# Side-chain changes in a nanobody designed against a Streptomyces STAS domain protein

The target was a STAS domain-containing protein from Streptomyces. Its site comprised helices and adjoining loops, with aliphatic side chains set among serines, threonines and arginines.

Target sequence: MTIEPSAGPDELLLSLAGDLDYETADEALASVRRTLEERAGLGVLRLDCRKLDLVDSMGLSVLLQIHRLAGRSGMGFHLDNPSPTLVRLLEITGTYEHLTSPGDGNHP

Starting nanobody (VHH): QLQLVESGGGLVQAGGSMRLSCAASGSVSNYFMGWHRQAPGKQRELVAAIVNDYTFDDDSVKGRFTISRDNTKNTVYLQMNSLKVEDTAVYYCARDGGRNVEYLYWGQGTQVTVSS

In silico complex, binder last:
């Protein structure tokens, strides 16, 4: 599991690669938290999922926590390029709309 | 096959509280566990979930509903406070299928009716 940050005008892009599962979840979340702390003050967080492979229930937990973390930091949130398998996970759990909205669902 | 049985629904006045239970025939630890609801004429929607001790509540119930679980009793709960007429629905408990999440197991549902 690798997370590669890059930044644009008022946004932070995190490119996710590999598996997000029970083995990688804790370090993935810790890595995102550190990156957000280092690059505070941006308006939008984007997760690029083009190279993301397996996501299990623990991986879903991480995506939900990143979404909450972005909201608490005053950032919009976008989940870009989810695979059909990831989309199915989000749809069957009912989390799709929450994770694919601009992040305004958690803002006051 | 995993069995999920909801209980605790019924009639309650607006502003009241109610606790739903979901008894599982198998483990509820380390799974996605969700409470979904379906109001008449509407699609089923997730209102609260617990996974890896992380809890989520939908904006429509923000701060009013709390999901919890007791792993020793294989039971998941939904505490519903400050109930509104709009919360009237059949409430369903769900659990994912495990490592390869391709489907959910569903209970039969319990009716919650909130009167003004």
């Amino acid at each position: 599991m690798t997370i590669e940050p890059s930044a644009g005008p008022d946004e932070l892009l995190l490119s996710l690669a590999g598996d997000l599962d029970y083995e990688t979840a804790d370090e993935a979340l810790a890595s995102v938290r550190r990156t957000l702390e280092e690059r505070a003050g941006l308006g939008v967080l984007r997760l690029d999922c083009r190279k993301l492979d397996l996501v299990d229930s623990m991986g879903l937990s991480v995506l939900l926590q990143i979404h909450r973390l972005a909201g608490r930091s005053g950032m919009g949130f976008h989940l870009d390029n989810p695979s059909p398998t990831l989309v199915r996970l989000l749809e069957i759990t009912g989390t799709y709309e929450h994770l694919t909205s601009p992040g305004d669902g958690n803002h006051p | 096959q995993l069995q999920l049985v909801e209980s605790g629904g019924g009639l309650v006045q607006a502003g009241g509280s109610m606790r739903l239970s979901c008894a599982a025939s198998g483990s509820v630890s380390n799974y996605f566990m969700g409470w979904h609801r379906q109001a008449p004429g509407k699609q089923r929607e997730l209102v609260a979930a617990i996974v890896n001790d992380y809890t989520f509540d939908d904006d429509s119930v923000k701060g009013r509903f709390t999901i919890s679980r007791d792993n020793t009793k294989n039971t998941v709960y939904l505490q519903m406070n400050s109930l509104k007429v709009e919360d009237t629905a059949v409430y369903y408990c769900a659990r994912d299928g495990g490592r390869n999440v391709e489907y959910l197991y569903w209970g039969q549902g319990t009716q919650v009716t909130v009167s003004s």

Residues are numbered sequentially along each chain. All structures and binding effects described here were computed, and none was measured experimentally.

Initially, Phe32 in the binder's CDR1 loop lay against target Leu60 and Thr93. CDR2 covered target residues between Ser57 and Arg68, while CDR3 reached target Ser57, Arg88, Leu89 and Ile92. Each step was made from, and compared with, the best design so far, termed the incumbent.

## 1. N52D/L104A

With N52D in CDR2 and L104A in CDR3, computed binding went down sharply. Binder Asn52 had rested against target Met58, and binder Leu104 against target Ile92; the variant could not be placed reliably. A charge beside methionine or the loss of aliphatic packing could have been responsible.

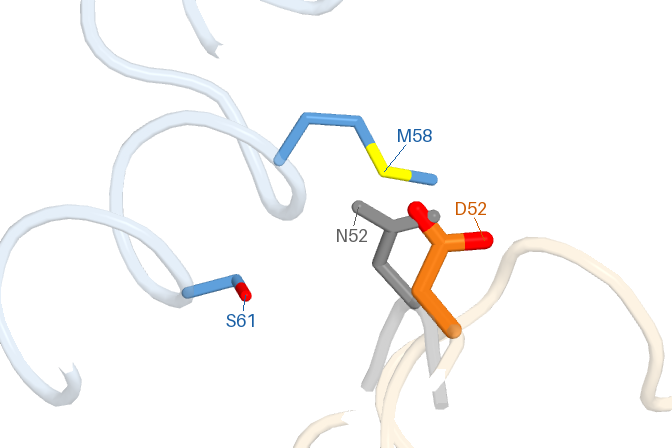
N52D overlaid on the earlier pose near target Met58 and Ser61, with the old side chain gray, the new one orange and target residues blue. Throughout, dashed lines are the polar contacts of just the one model drawn; the text counts only contacts that most of the models share.

## 2. F32S

The CDR1 change F32S sent computed binding far down. The ring had contacted target Leu60 and Thr93, and no dependable binding mode emerged without it. Serine was probably too small and polar to cover that patch.

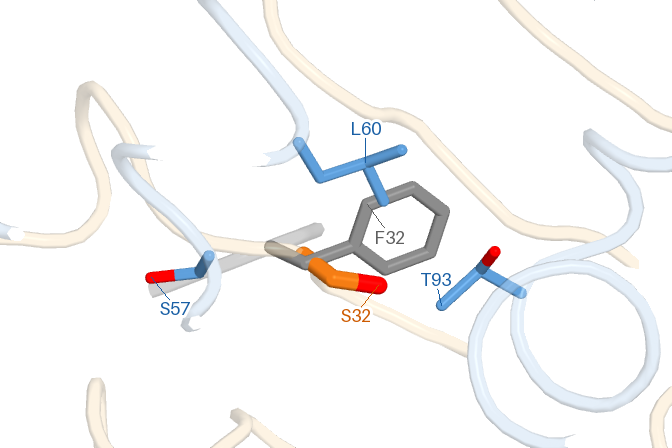
F32S with target Ser57, Leu60 and Thr93.

## 3. F32H/Y54E

Computed binding went down steeply when F32H was paired with Y54E in CDR2. Binder Tyr54 had lain along target Leu64, Gln65 and Arg68, hydrogen bonding to Arg68 and the Leu64 backbone. The variant's position was uncertain. Although glutamate can pair with arginine, both changes made packing residues more polar, a plausible cause of the loss.

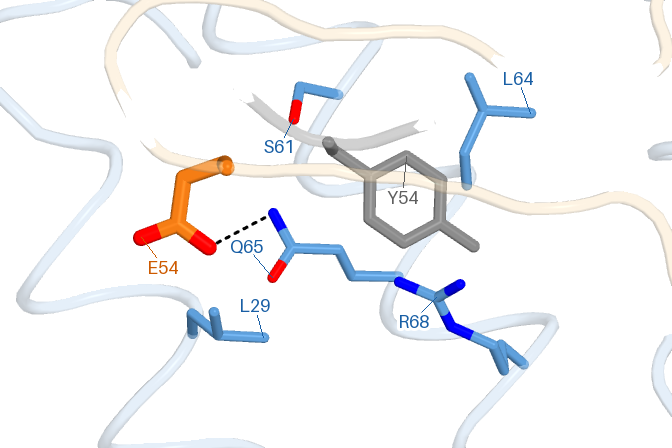
Y54E with target Ser61, Leu64, Gln65 and Arg68.

## 4. R99Y/Y103F

Two CDR3 changes, R99Y/Y103F, brought computed binding down markedly. Binder Arg99 had only grazed target Tyr22 and Asp56, as binder Tyr103 had target Ile92. These marginal contacts did not explain why no convincing complex was predicted.

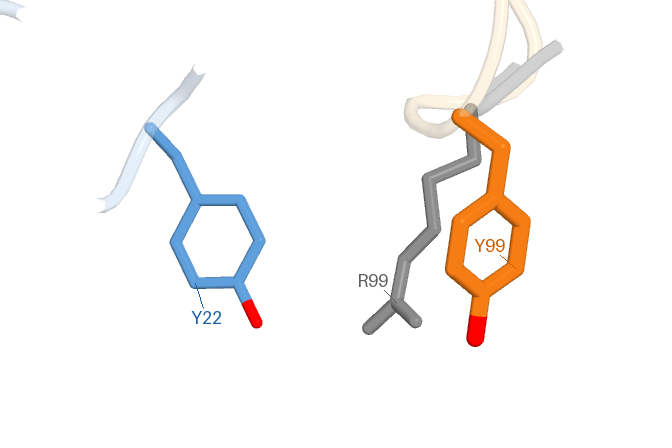
R99Y with target Tyr22.

## 5. D96A

Computed binding went up with D96A in CDR3, and this variant became the incumbent. Binder Asp96 had hydrogen bonded to target Ser57, which alanine scarcely reached. That serine instead gained a hydrogen bond with the backbone of binder Phe32, a backbone-to-backbone bond with binder Arg99 and packing from binder Val101. Removing a carboxylate, which is costly to bury, may have let the loops settle around it.

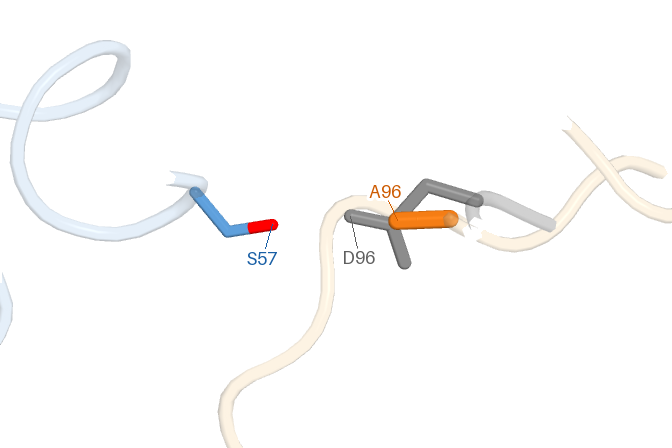
D96A with target Ser57.

## 6. F32H/E102Y

Combining F32H with E102Y in CDR3 drove computed binding far down. No reliable pose remained. Binder Glu102 had only skimmed target Arg88 and Ile92, whereas binder Phe32 had engaged target Ser57, Leu60 and Thr93. The smaller, more polar histidine was thus the likelier cause, though it was not tested alone.

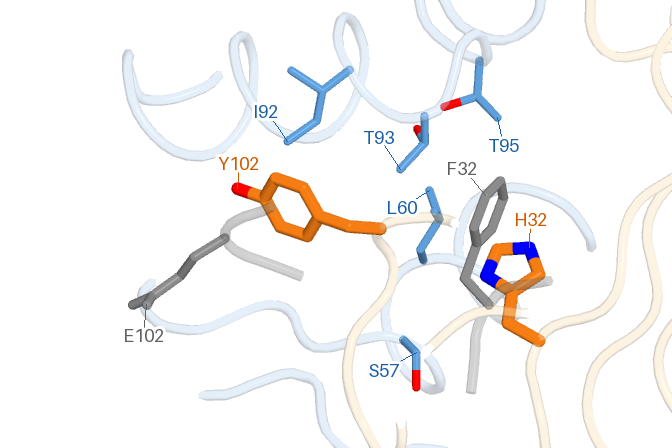
F32H/E102Y with target Ser57, Leu60, Ile92 and Thr93.

## 7. V101L

The CDR3 change V101L left computed binding essentially level and was not retained. Leucine kept valine's contacts with target Ser57 and Leu89 and also reached target Leu60 and Thr93. The site evidently had room for a slightly larger aliphatic group, but the added contact brought no predicted benefit.

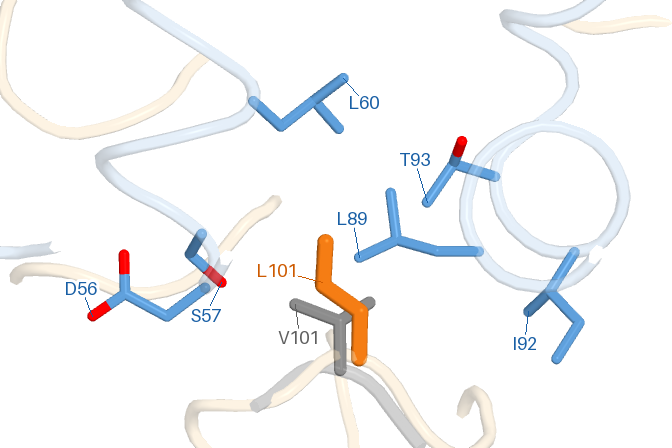
V101L with target Ser57, Leu60, Leu89 and Thr93.

## 8. Y31F/V101W

After Y31F in CDR1 and V101W in CDR3, computed binding went down substantially. Either ring at binder position 31 merely brushed target Ser57. Tryptophan kept valine's contacts and added target Asp56 and Thr93, but the backbones of binder Phe32 and Arg99 lost their hydrogen bonds to target Ser57, and binder Val51 left target Met58. The bulky indole may have displaced its neighbours.

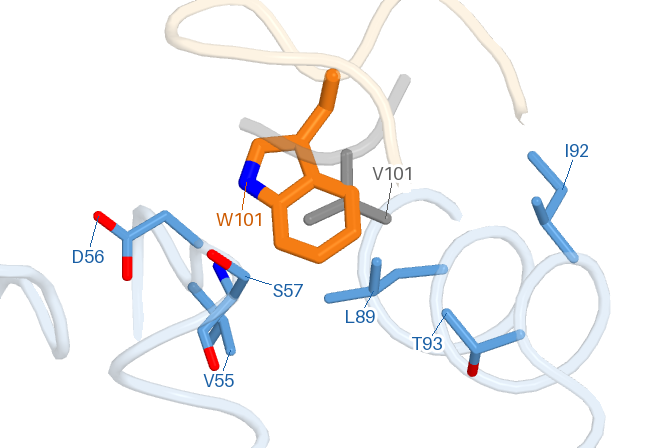
V101W with target Asp56, Ser57, Leu89 and Thr93.

## 9. F32T/R99N

F32T/R99N took computed binding far down. Binder Arg99 had lain against target Asp56 and shared a backbone hydrogen bond with target Ser57; the variant had no well-defined placement. Asparagine lacks arginine's reach, and threonine probably could not replace the binder's ring on target Leu60 and Thr93, so either change could have contributed.

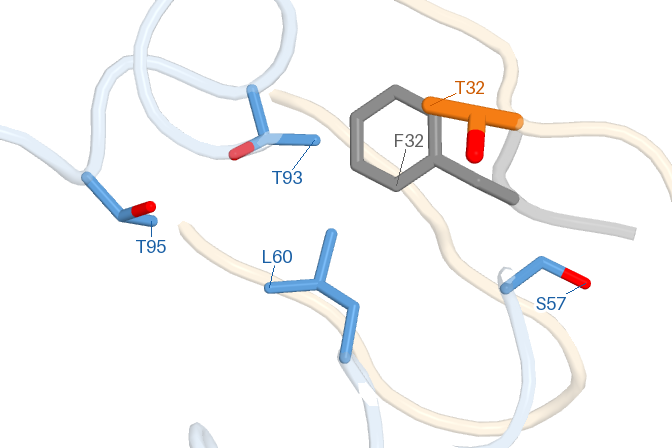
F32T with target Ser57, Leu60 and Thr93.

## 10. F32R

With F32R alone, computed binding went down heavily. The complex could no longer be modelled with confidence. Arginine is large but flexible and charged, suggesting that size alone did not satisfy the surface of target Leu60 and Thr93 that phenylalanine had covered.

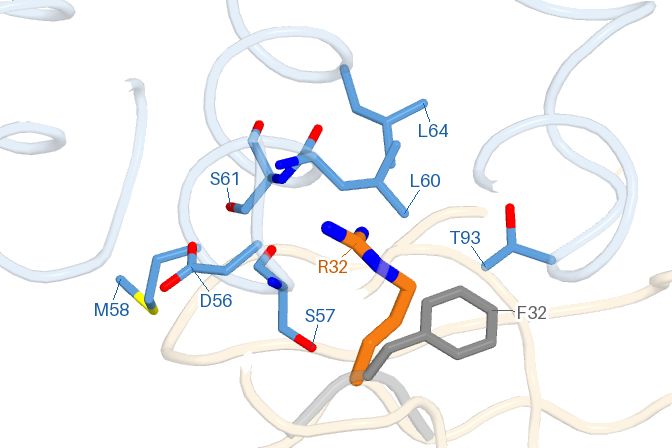
F32R overlaid on the earlier pose, with target Ser57, Leu60, Ser61 and Thr93.

## 11. Y31L

Computed binding held about steady with Y31L, and the incumbent stayed. The residue exchanged a glancing contact with target Ser57 for one with target Tyr22. The backbone of binder Asn30 gained a hydrogen bond to that tyrosine, while that of binder Phe32 lost its bond to the serine, possibly an even trade.

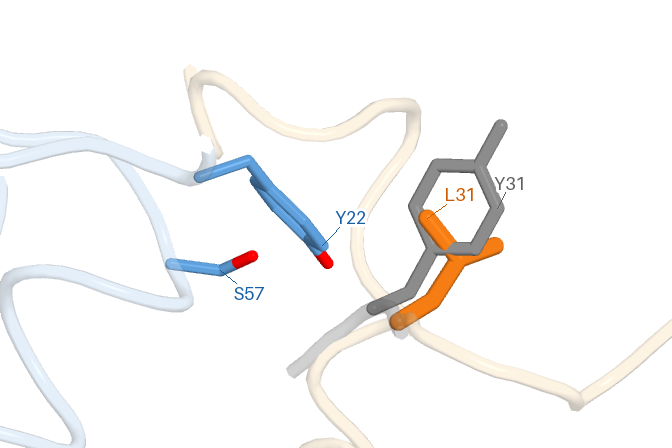
Y31L with target Tyr22 and Ser57.

## 12. V101N

V101N moved computed binding down. Asparagine contacted target Asp56 and Leu89 and hydrogen bonded to target Ser57, where valine had packed. Binder Arg99 lost its backbone bond to that serine, although the backbone of binder Glu102 gained one to target Arg88. The new bonds perhaps failed to repay the cost of removing an amide from water.

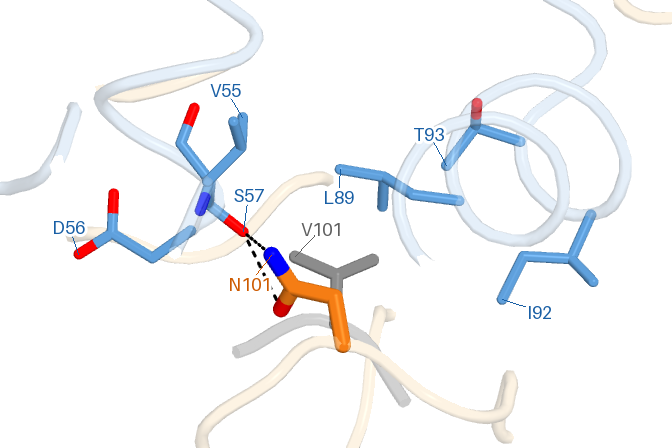
V101N with target Asp56, Ser57 and Leu89.

## 13. F32S/V51L

When F32S was joined by V51L in CDR2, computed binding went down sharply. Binder Val51 had sat against target Ser57, Met58 and Ser61, and no trustworthy arrangement was found for the variant. Because F32S alone had caused a similar loss in step 2, the result said little about leucine at position 51.

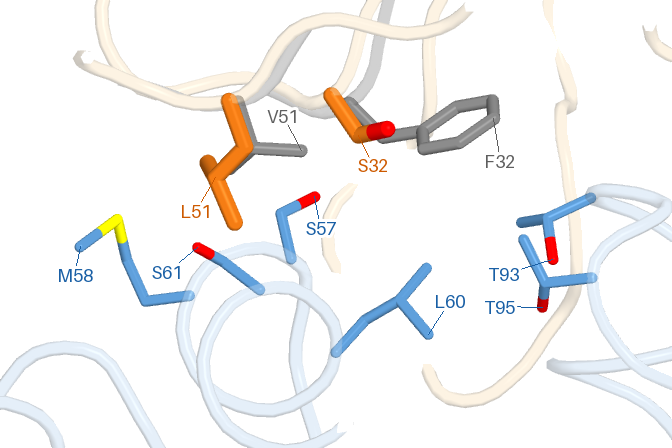
F32S/V51L overlaid on the earlier pose, with target Ser57, Met58, Leu60, Ser61 and Thr93.

## 14. Y54F/G98R

Y54F in CDR2 and G98R in CDR3 sent computed binding up, and both were carried forward. Binder Phe54 still lay along target Leu64, Gln65 and Arg68 without tyrosine's hydrogen bond to Arg68, suggesting that the hydroxyl was dispensable. Binder Arg98 just reached target Asp56, whereas glycine had made no lasting contact. Binder Leu104 gained packing on target Thr93, while target Ser57 lost its backbone bond with binder Arg99 and its packing with binder Val101. Neither change could be credited separately.

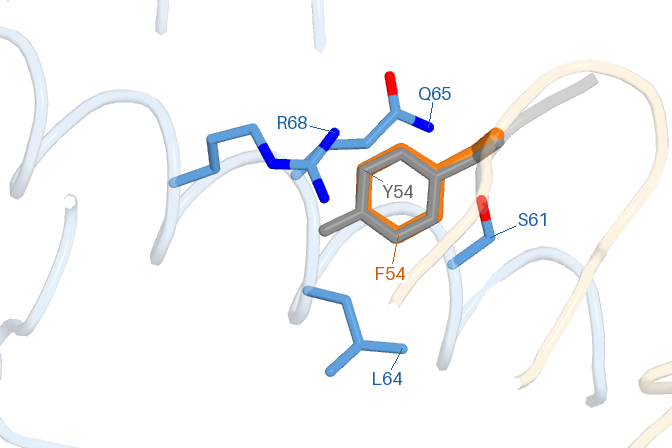
Y54F with target Leu64, Gln65 and Arg68.

## 15. A96S/Y103S

Computed binding went down with the CDR3 pair A96S/Y103S. Binder Ser96, like alanine, hardly touched target Ser57, and binder position 103 lost its faint contact with target Ile92. The backbone hydrogen bond to target Ser57 passed from binder Phe32 to Asn30, and binder Val101 gained packing on target Asp56 and Ser57. These exchanges offered no clear explanation.

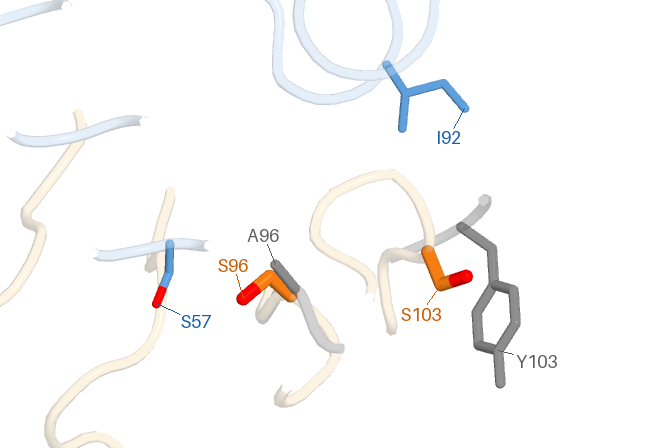
A96S/Y103S with target Ser57 and Ile92.

## 16. D57Y/A96L

With D57Y in CDR2 and A96L in CDR3, computed binding went up, giving a new incumbent. Binder position 57 made no persistent target contact before or after. Binder Leu96, however, packed against target Ser57, Leu89 and Ile92, where alanine had only grazed the serine.

The pose shifted: binder Asn30 and Phe56 met target Met58 and Leu64, respectively, and binder Asn52 hydrogen bonded to target Ser61. Binder Phe32, Val51 and framework Leu46 lost their respective packing on target Leu60, Ser61 and Gly94. Leucine filling a hydrophobic space was the simplest interpretation, although an indirect effect of D57Y could not be excluded.

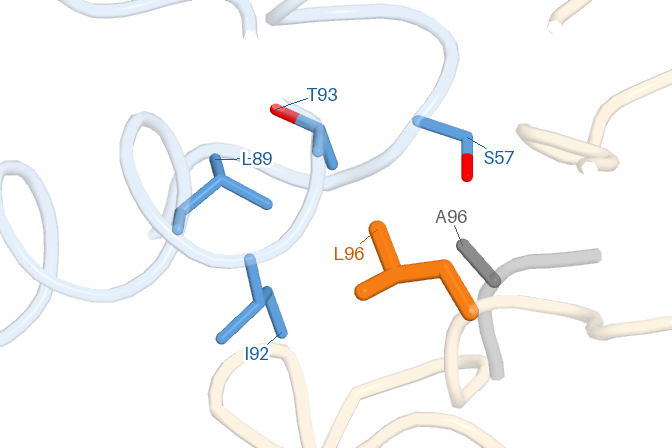
A96L with target Ser57, Leu89, Ile92 and Thr93.

## The resulting design and the target's preferences

The best design came from step 16 and carried Y54F/D57Y/D96L/G98R relative to the start. Its computed binding had gone far up overall, and its interface was predicted with confidence.

Final sequence: QLQLVESGGGLVQAGGSMRLSCAASGSVSNYFMGWHRQAPGKQRELVAAIVNDFTFYDDSVKGRFTISRDNTKNTVYLQMNSLKVEDTAVYYCARLGRRNVEYLYWGQGTQVTVSS

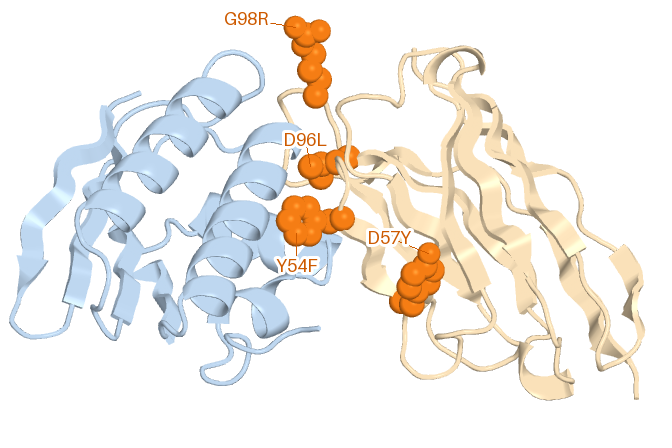
The final complex, with the target pale blue, the binder pale orange and side chains differing from the start as orange spheres.

The predictions favored hydrophobic side chains on the target's helices, chiefly at binder positions 32, 54 and 96. Phe32 covered target Thr93 and bonded through its backbone to target Ser57, and every variant replacing it fared far worse. Position 54 suited an aromatic ring along target Leu64, Gln65 and Arg68, with no need for a hydroxyl. At position 96, alanine outperformed aspartate, and leucine, introduced alongside D57Y, reached target Leu89 and Ile92.

At binder position 101, which ended against target Leu54 and Asp56, the predictions favored valine or leucine, as compared before the pose shifted. Binder Val51 and Leu104 added packing on target Ser57 and Ile92, respectively. Polar contacts completed the modelled interface, though none was tested alone: binder Asp53 formed a salt bridge with target Arg68, and binder Asn52 and Glu102 hydrogen bonded to target Ser61 and Thr85, respectively.

The predictions argued against polar or charged replacements for binder Phe32, aspartate at position 96, and asparagine or probably tryptophan at position 101. Paired changes also suggested caution at binder Asn52, Arg99, Tyr103 and Leu104. Overall, they favored nonpolar side chains sized to the available space, and an extra contact or hydrogen bond did not by itself send computed binding up.